# Substitutions in a minibinder against a DUF2158 domain-containing protein

The target was a DUF2158 domain-containing protein from unclassified Acidobacteriota.

Target sequence: MADLKPGDVVRVSPLKGPWMIVESREDKSAVCFWFDKNDAYHRETFSLAVLEPKKSETSGISGFAGSHRKTGV

Starting binder sequence: SNLRLRLIREKSDQLSNEFRNEVAKIERVTEESIVEALKNFEYKYEGVVEELKGGGISEDEVDDIWWRVAIPHIVRLTRLLKAN

Backbone model:
Amino acid sequence: MADLKPGDVVRVSPLKGPWMIVESREDKSAVCFWFDKNDAYHRETFSLAVLEPKKSETSGISGFAGSHRKTGV
Amino acid sequence: SNLRLRLIREKSDQLSNEFRNEVAKIERVTEESIVEALKNFEYKYEGVVEELKGGGISEDEVDDIWWRVAIPHIVRLTRLLKAN
């Protein structure tokens, strides 16, 4: 199970929703923000149980890893 | 003239009621019960999505309806879970 951290891109798992950015993480929830199609700012708190990351791994090497690539994970 | 907007409003109300009904079935708010409610709602949501697309509503418009309908309930369930 991927561990969420600030800056991660997530969405609500069972339904196709817009991608959101994790602002902060709490014990069982994350504060996420996004901009809707009218460029209006939204910020809400969601249970970690309903969030899925866009990336398969959110821990380990931060940012660009130089010559090391993540492939499909 | 705005039959599309009326249809979207009516289906959004339907989805909101359906999600409320799923939430009302939850006896104890847990991570599992929240996920199950979303899975049950997804089935009904997909049915409405197909109906709206048949009427010419774009996928982007349907996604916007989802966020207007589902977000308040998910946020409330998250708040209740944190109180556990």

All structures and outcomes below were computed predictions rather than measurements, and real binding may differ.

## Trial 1: E42A

The binder substitution E42A ranked worse than the starting design, which remained the incumbent. E42, in helix 2, had rested against P14 and L15 in a target loop, and with alanine the binder could not be placed reliably. The shorter side chain may have covered too little of that loop in this sequence background.

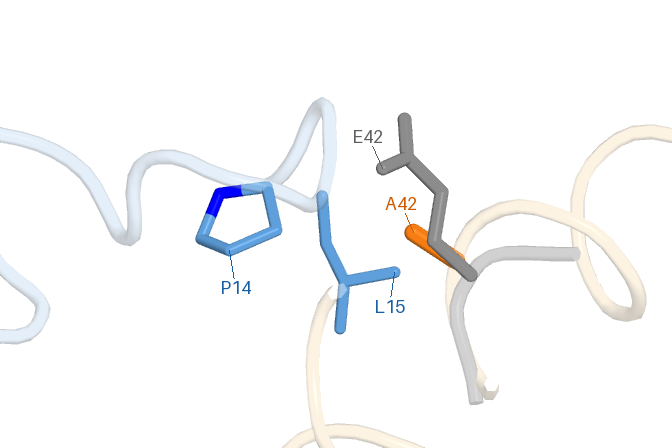
E42A is shown with the old side chain in gray, the new one in orange, and target P14 and L15 in blue. Throughout, dashed lines are the polar contacts of just the one model drawn; some don't hold up in repeat predictions, and the text doesn't count them.

## Trial 2: E31D, F41H and E42D

Together, E31D, F41H and E42D in helix 2 were predicted to diminish binding. Binder E31 had touched target A49, F41 had met target L15, and E42 had met target P14 and L15. The variant had no dependable pose. Shorter acids and a more polar ring may have covered these nonpolar residues less well, but their effects were not separated.

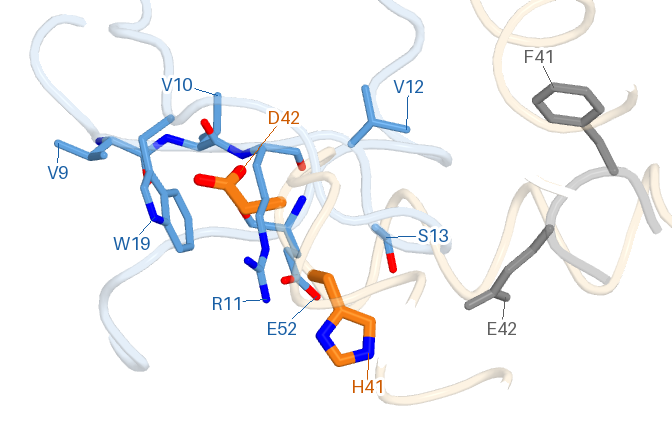
E42D and F41H are overlaid on the incumbent's pose, with target residues including R11, V12, S13 and W19.

## Trial 3: I34S

With I34S in helix 2, the design was less likely to bind, by the model. Binder I34 had only grazed target S47 and V50, yet serine left the binding mode uncertain. Nonpolar bulk here may have supported the edge of the interface or the binder's own fold.

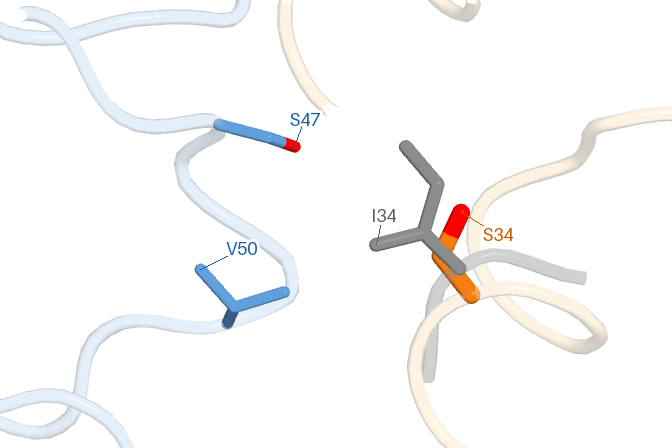
I34S is shown with target S47 and V50.

## Trial 4: I74R

The helix 3 substitution I74R ranked far worse. Binder I74 had leaned on F46 in a target strand, and no convincing complex emerged with arginine. A long, charged side chain was probably hard to accommodate at this nonpolar contact.

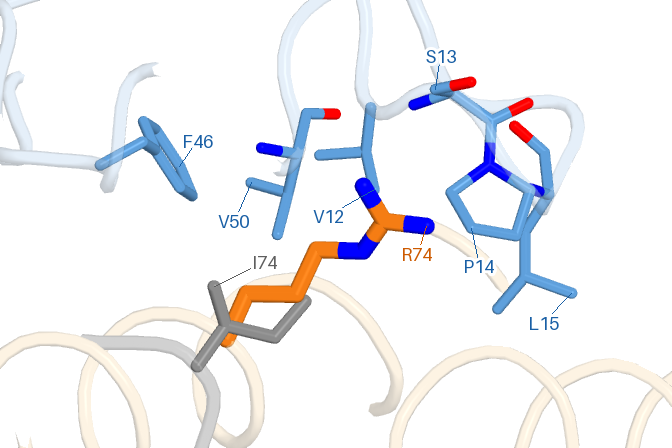
I74R is overlaid on the incumbent's pose, with target residues including V12, L15, F46 and V50.

## Trial 5: I74M

I74M was predicted to bind much more weakly. Methionine kept the position facing target F46 hydrophobic, but the pose was again unresolved. Taken with the arginine result, this suggested a need for the compact, branched shape of isoleucine.

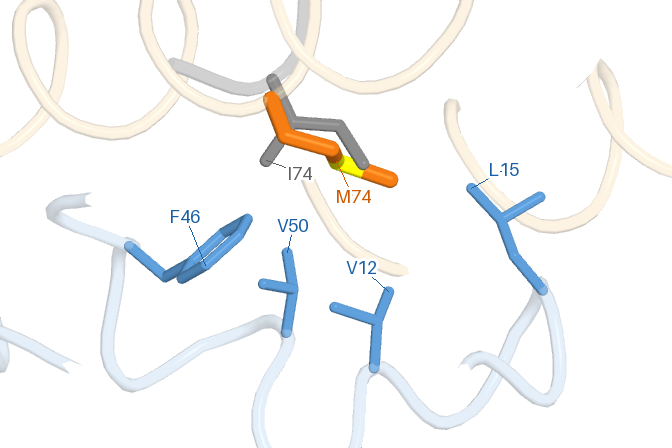
I74M appears with target V12, L15, F46 and V50.

## Trial 6: T78L

The modelled interface deteriorated sharply with T78L in helix 3. Binder T78 had sat against target T45, F46 and S47 and formed a hydrogen bond to the S47 backbone. Leucine is larger and has no hydroxyl, and either difference could explain why the variant found no reliable placement.

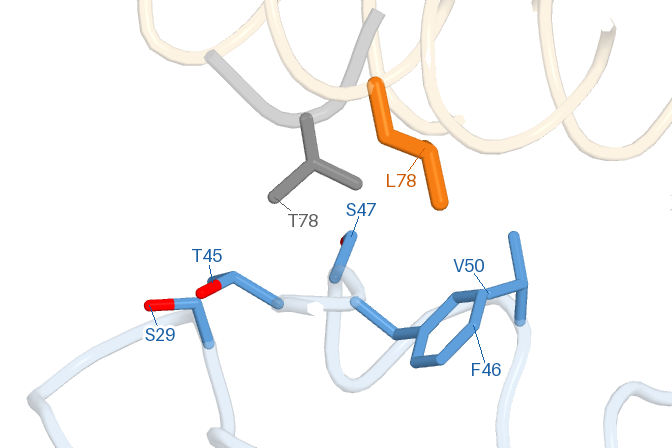
T78L is shown with target S29, T45, F46, S47 and V50.

## Trial 7: K82L

K82L, near the end of helix 3, was predicted to boost binding and gave a new incumbent. Binder K82 had formed a salt bridge with target E26 and touched target S29; leucine kept only the S29 contact. Exposed salt bridges often contribute little, and leucine may have suited the helix or local packing, but the contacts alone did not explain the gain.

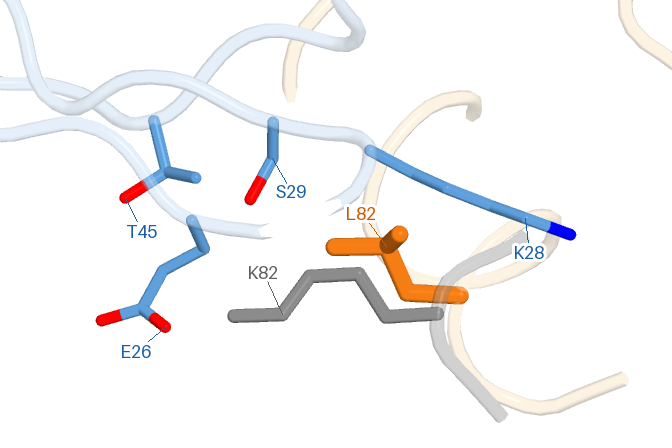
K82L appears with target E26, K28, S29 and T45.

## Trial 8: E42A, I71V and N84Q

Added to K82L, the combination of E42A, I71V and N84Q ranked far better, and all were carried forward. Binder position 42 exchanged target P14 for L15. In helix 3, V71 kept the contact with target W34 but lost that with F46, while terminal position 84 had no stable target contact before or after. Elsewhere, binder V35, Y45 and D60 gained contacts with target P14, L15 and K37, respectively.

The smaller side chains may have let the helices settle more favorably on the target. No single substitution could be credited, although E42A, unfavorable alone in the starting design, was evidently tolerated here.

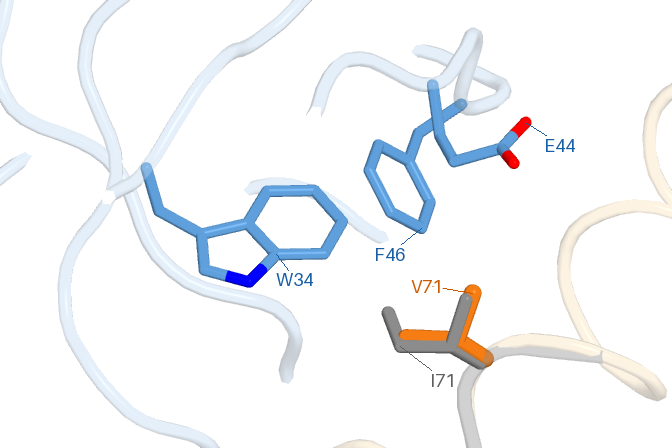
I71V is shown with target W34, E44 and F46.

## Trial 9: I34K

By the model, I34K made the design much less likely to bind. Binder I34 had only brushed target V50, but the lysine variant could not be positioned with confidence. As with serine, the loss of hydrophobic character seemed to matter more than that light contact implied.

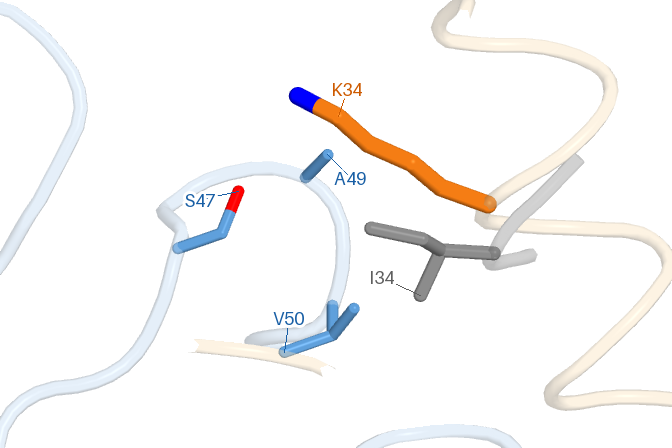
I34K appears with target S47, A49 and V50.

## Trial 10: Y45F, D63S and V75M

Combining Y45F, D63S and V75M was predicted to diminish binding greatly. Binder position 45 in helix 2 lost its contact with target L15, and position 63 in helix 3 lost target P18, while M75 still met target E44. Binder V35 also parted from target P14, and W66 lost its hydrogen bonds to the target backbone at L15 and K16. A looser hold on this loop was a plausible cause, though the responsible substitution was not identified.

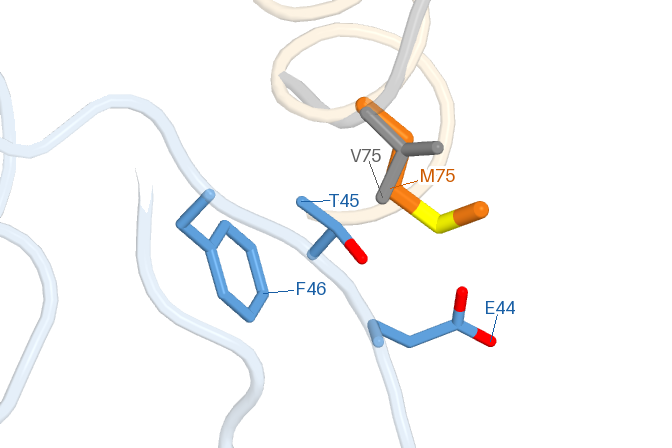
V75M is shown with target E44, T45 and F46.

## Trial 11: E18I

E18I, in helix 1, ranked worse. Neither side chain made a steady target contact, yet binder V35 lost target P14, Y45 lost target L15, and W66 lost its hydrogen bond to the L15 backbone. The effect was presumably indirect, perhaps through a shift in the binder's helices.

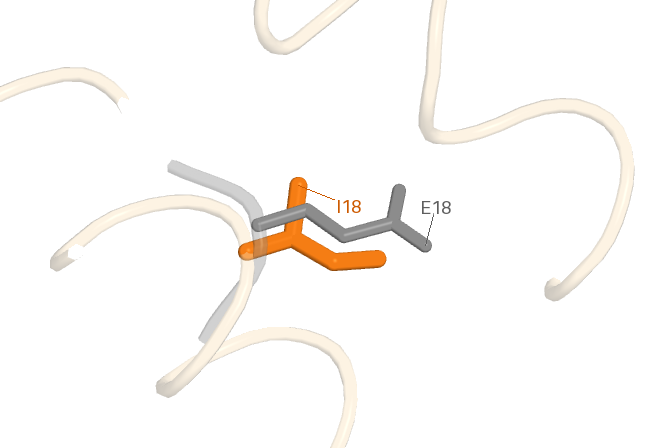
E18I is shown with no target residue close enough to draw.

## Trial 12: W66M

The modelled interface improved with W66M in helix 3, and this variant became the incumbent. Binder W66 had contacted target V12 and L15 through P18, with hydrogen bonds to the L15 and K16 backbone, whereas methionine merely skimmed L15. Binder W67 gained target V12, D63 gained target K16, and A42 moved from target L15 to P14. Binder V35 and Y45 lost target P14 and L15, respectively. Removing the bulky ring may have let its neighbors fit better, despite the contacts given up.

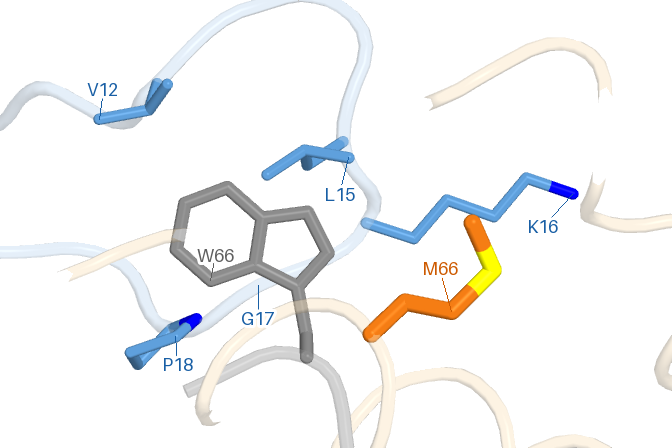
W66M appears with target V12, L15, K16, G17 and P18.

## Trial 13: S12L, E61D and V75A

The variant carrying S12L, E61D and V75A was predicted to bind far more weakly. Binder position 12, in helix 1, stayed out of the interface. In helix 3, D61 turned a marginal contact with target K37 into a salt bridge, and A75 still touched target E44. Binder A42 lost target P14, but these changes did not readily explain so large a decline.

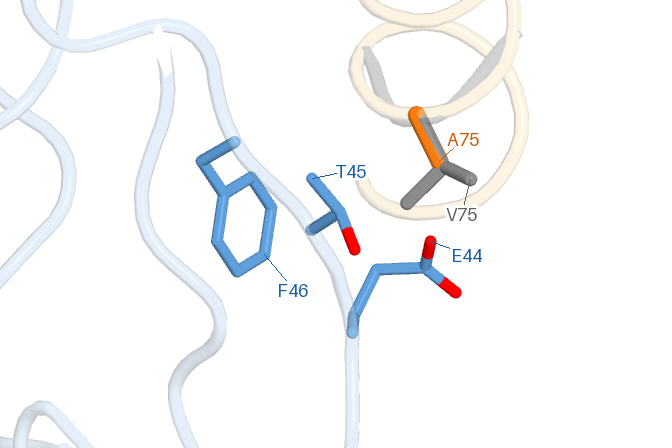
V75A is shown with target E44, T45 and F46.

## Trial 14: I34M, L38M and D63Y

With I34M, L38M and D63Y, the modelled interface deteriorated. Binder M34 engaged target S47 and V50 more fully, while M38, also in helix 2, kept target L15 and V50 but lost P14. Binder Y63 retained target K16, and Y45 and L82 gained target L15 and K28, respectively. Poorer coverage of P14, or loss of a negative charge beside K16, may have outweighed the added contacts.

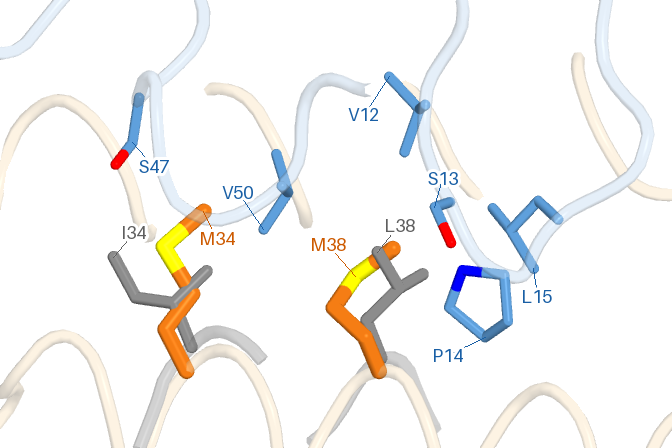
L38M and I34M appear with target residues including P14, L15, S47 and V50.

## Trial 15: I34M

Alone, I34M ranked about level with the incumbent and was not kept. Its fuller contact with target S47 and V50 brought no clear benefit, but its tolerance fitted a preference for nonpolar residues here. It also pointed to L38M, D63Y or the combination as the source of the preceding decline.

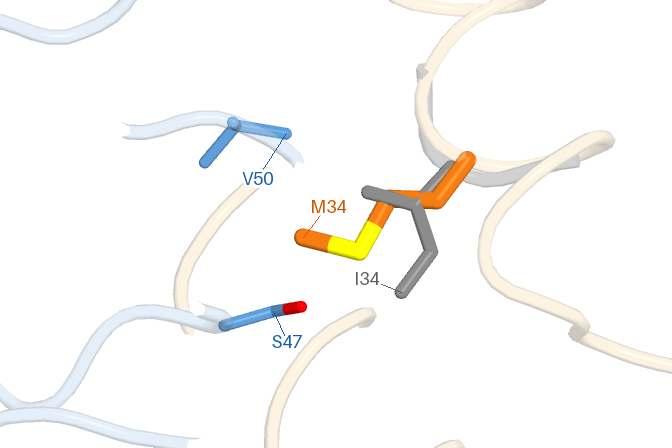
I34M is shown with target S47 and V50.

## Trial 16: A42D, G47E and V75A

A42D, G47E and V75A left predicted binding essentially unchanged, and the incumbent stood. Binder D42 reached target L15 as well as P14, position 47 in helix 2 still had no stable target contact, and A75 kept target E44. Unless its partners compensated here, V75A alone probably did not cause the large loss in trial 13.

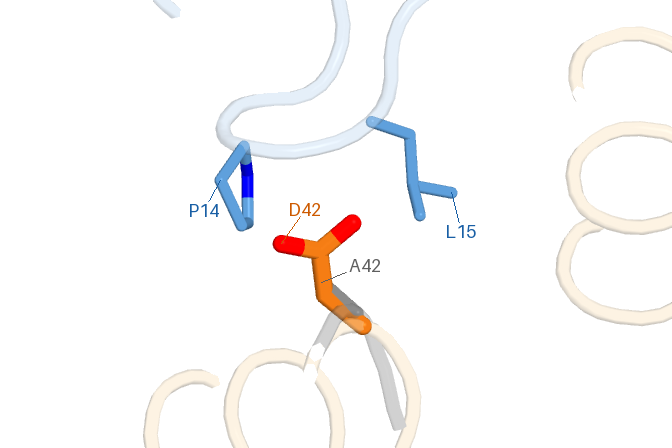
A42D appears with target P14 and L15.

## The design with E42A, W66M, I71V, K82L and N84Q

The best design came from trial 12. It ranked far better than the start, and its interface was predicted with confidence.

Final binder sequence: SNLRLRLIREKSDQLSNEFRNEVAKIERVTEESIVEALKNFAYKYEGVVEELKGGGISEDEVDDIMWRVAVPHIVRLTRLLLAQ

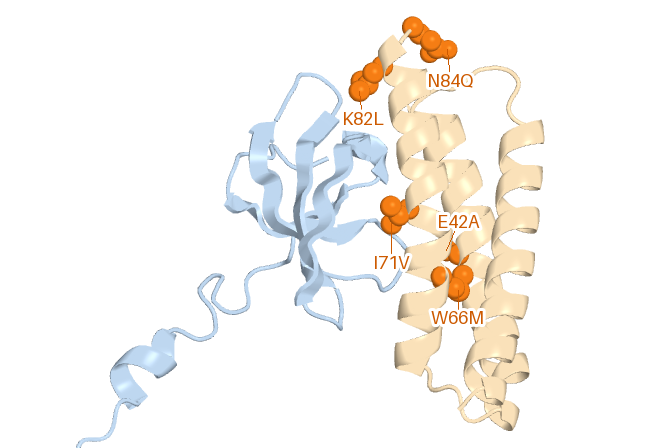
The final complex is shown with the target in pale blue, the binder in pale orange, and side chains that differ from the start as orange spheres.

## What the predictions favored

The predictions favored a largely nonpolar face formed by binder helices 2 and 3. On helix 3, they preferred isoleucine at 74 against target F46 and threonine at 78, hydrogen-bonded to the target S47 backbone. Binder W67, never varied, spread its ring across target V12, L15, G17, P18, M20, W34 and F46. Methionine ranked above tryptophan at binder position 66, and leucine above lysine at 82, beside target S29.

On helix 2, binder L38 and F41 covered the target's P14–L15 loop segment, although neither was tested alone. Binder position 34 suited a sizeable hydrophobic residue, while alanine or aspartate at 42 was acceptable in some backgrounds. The choices to avoid, by the model, were serine or lysine at 34, long flexible side chains at 74, and leucine in place of the small, hydrogen-bonding threonine at 78.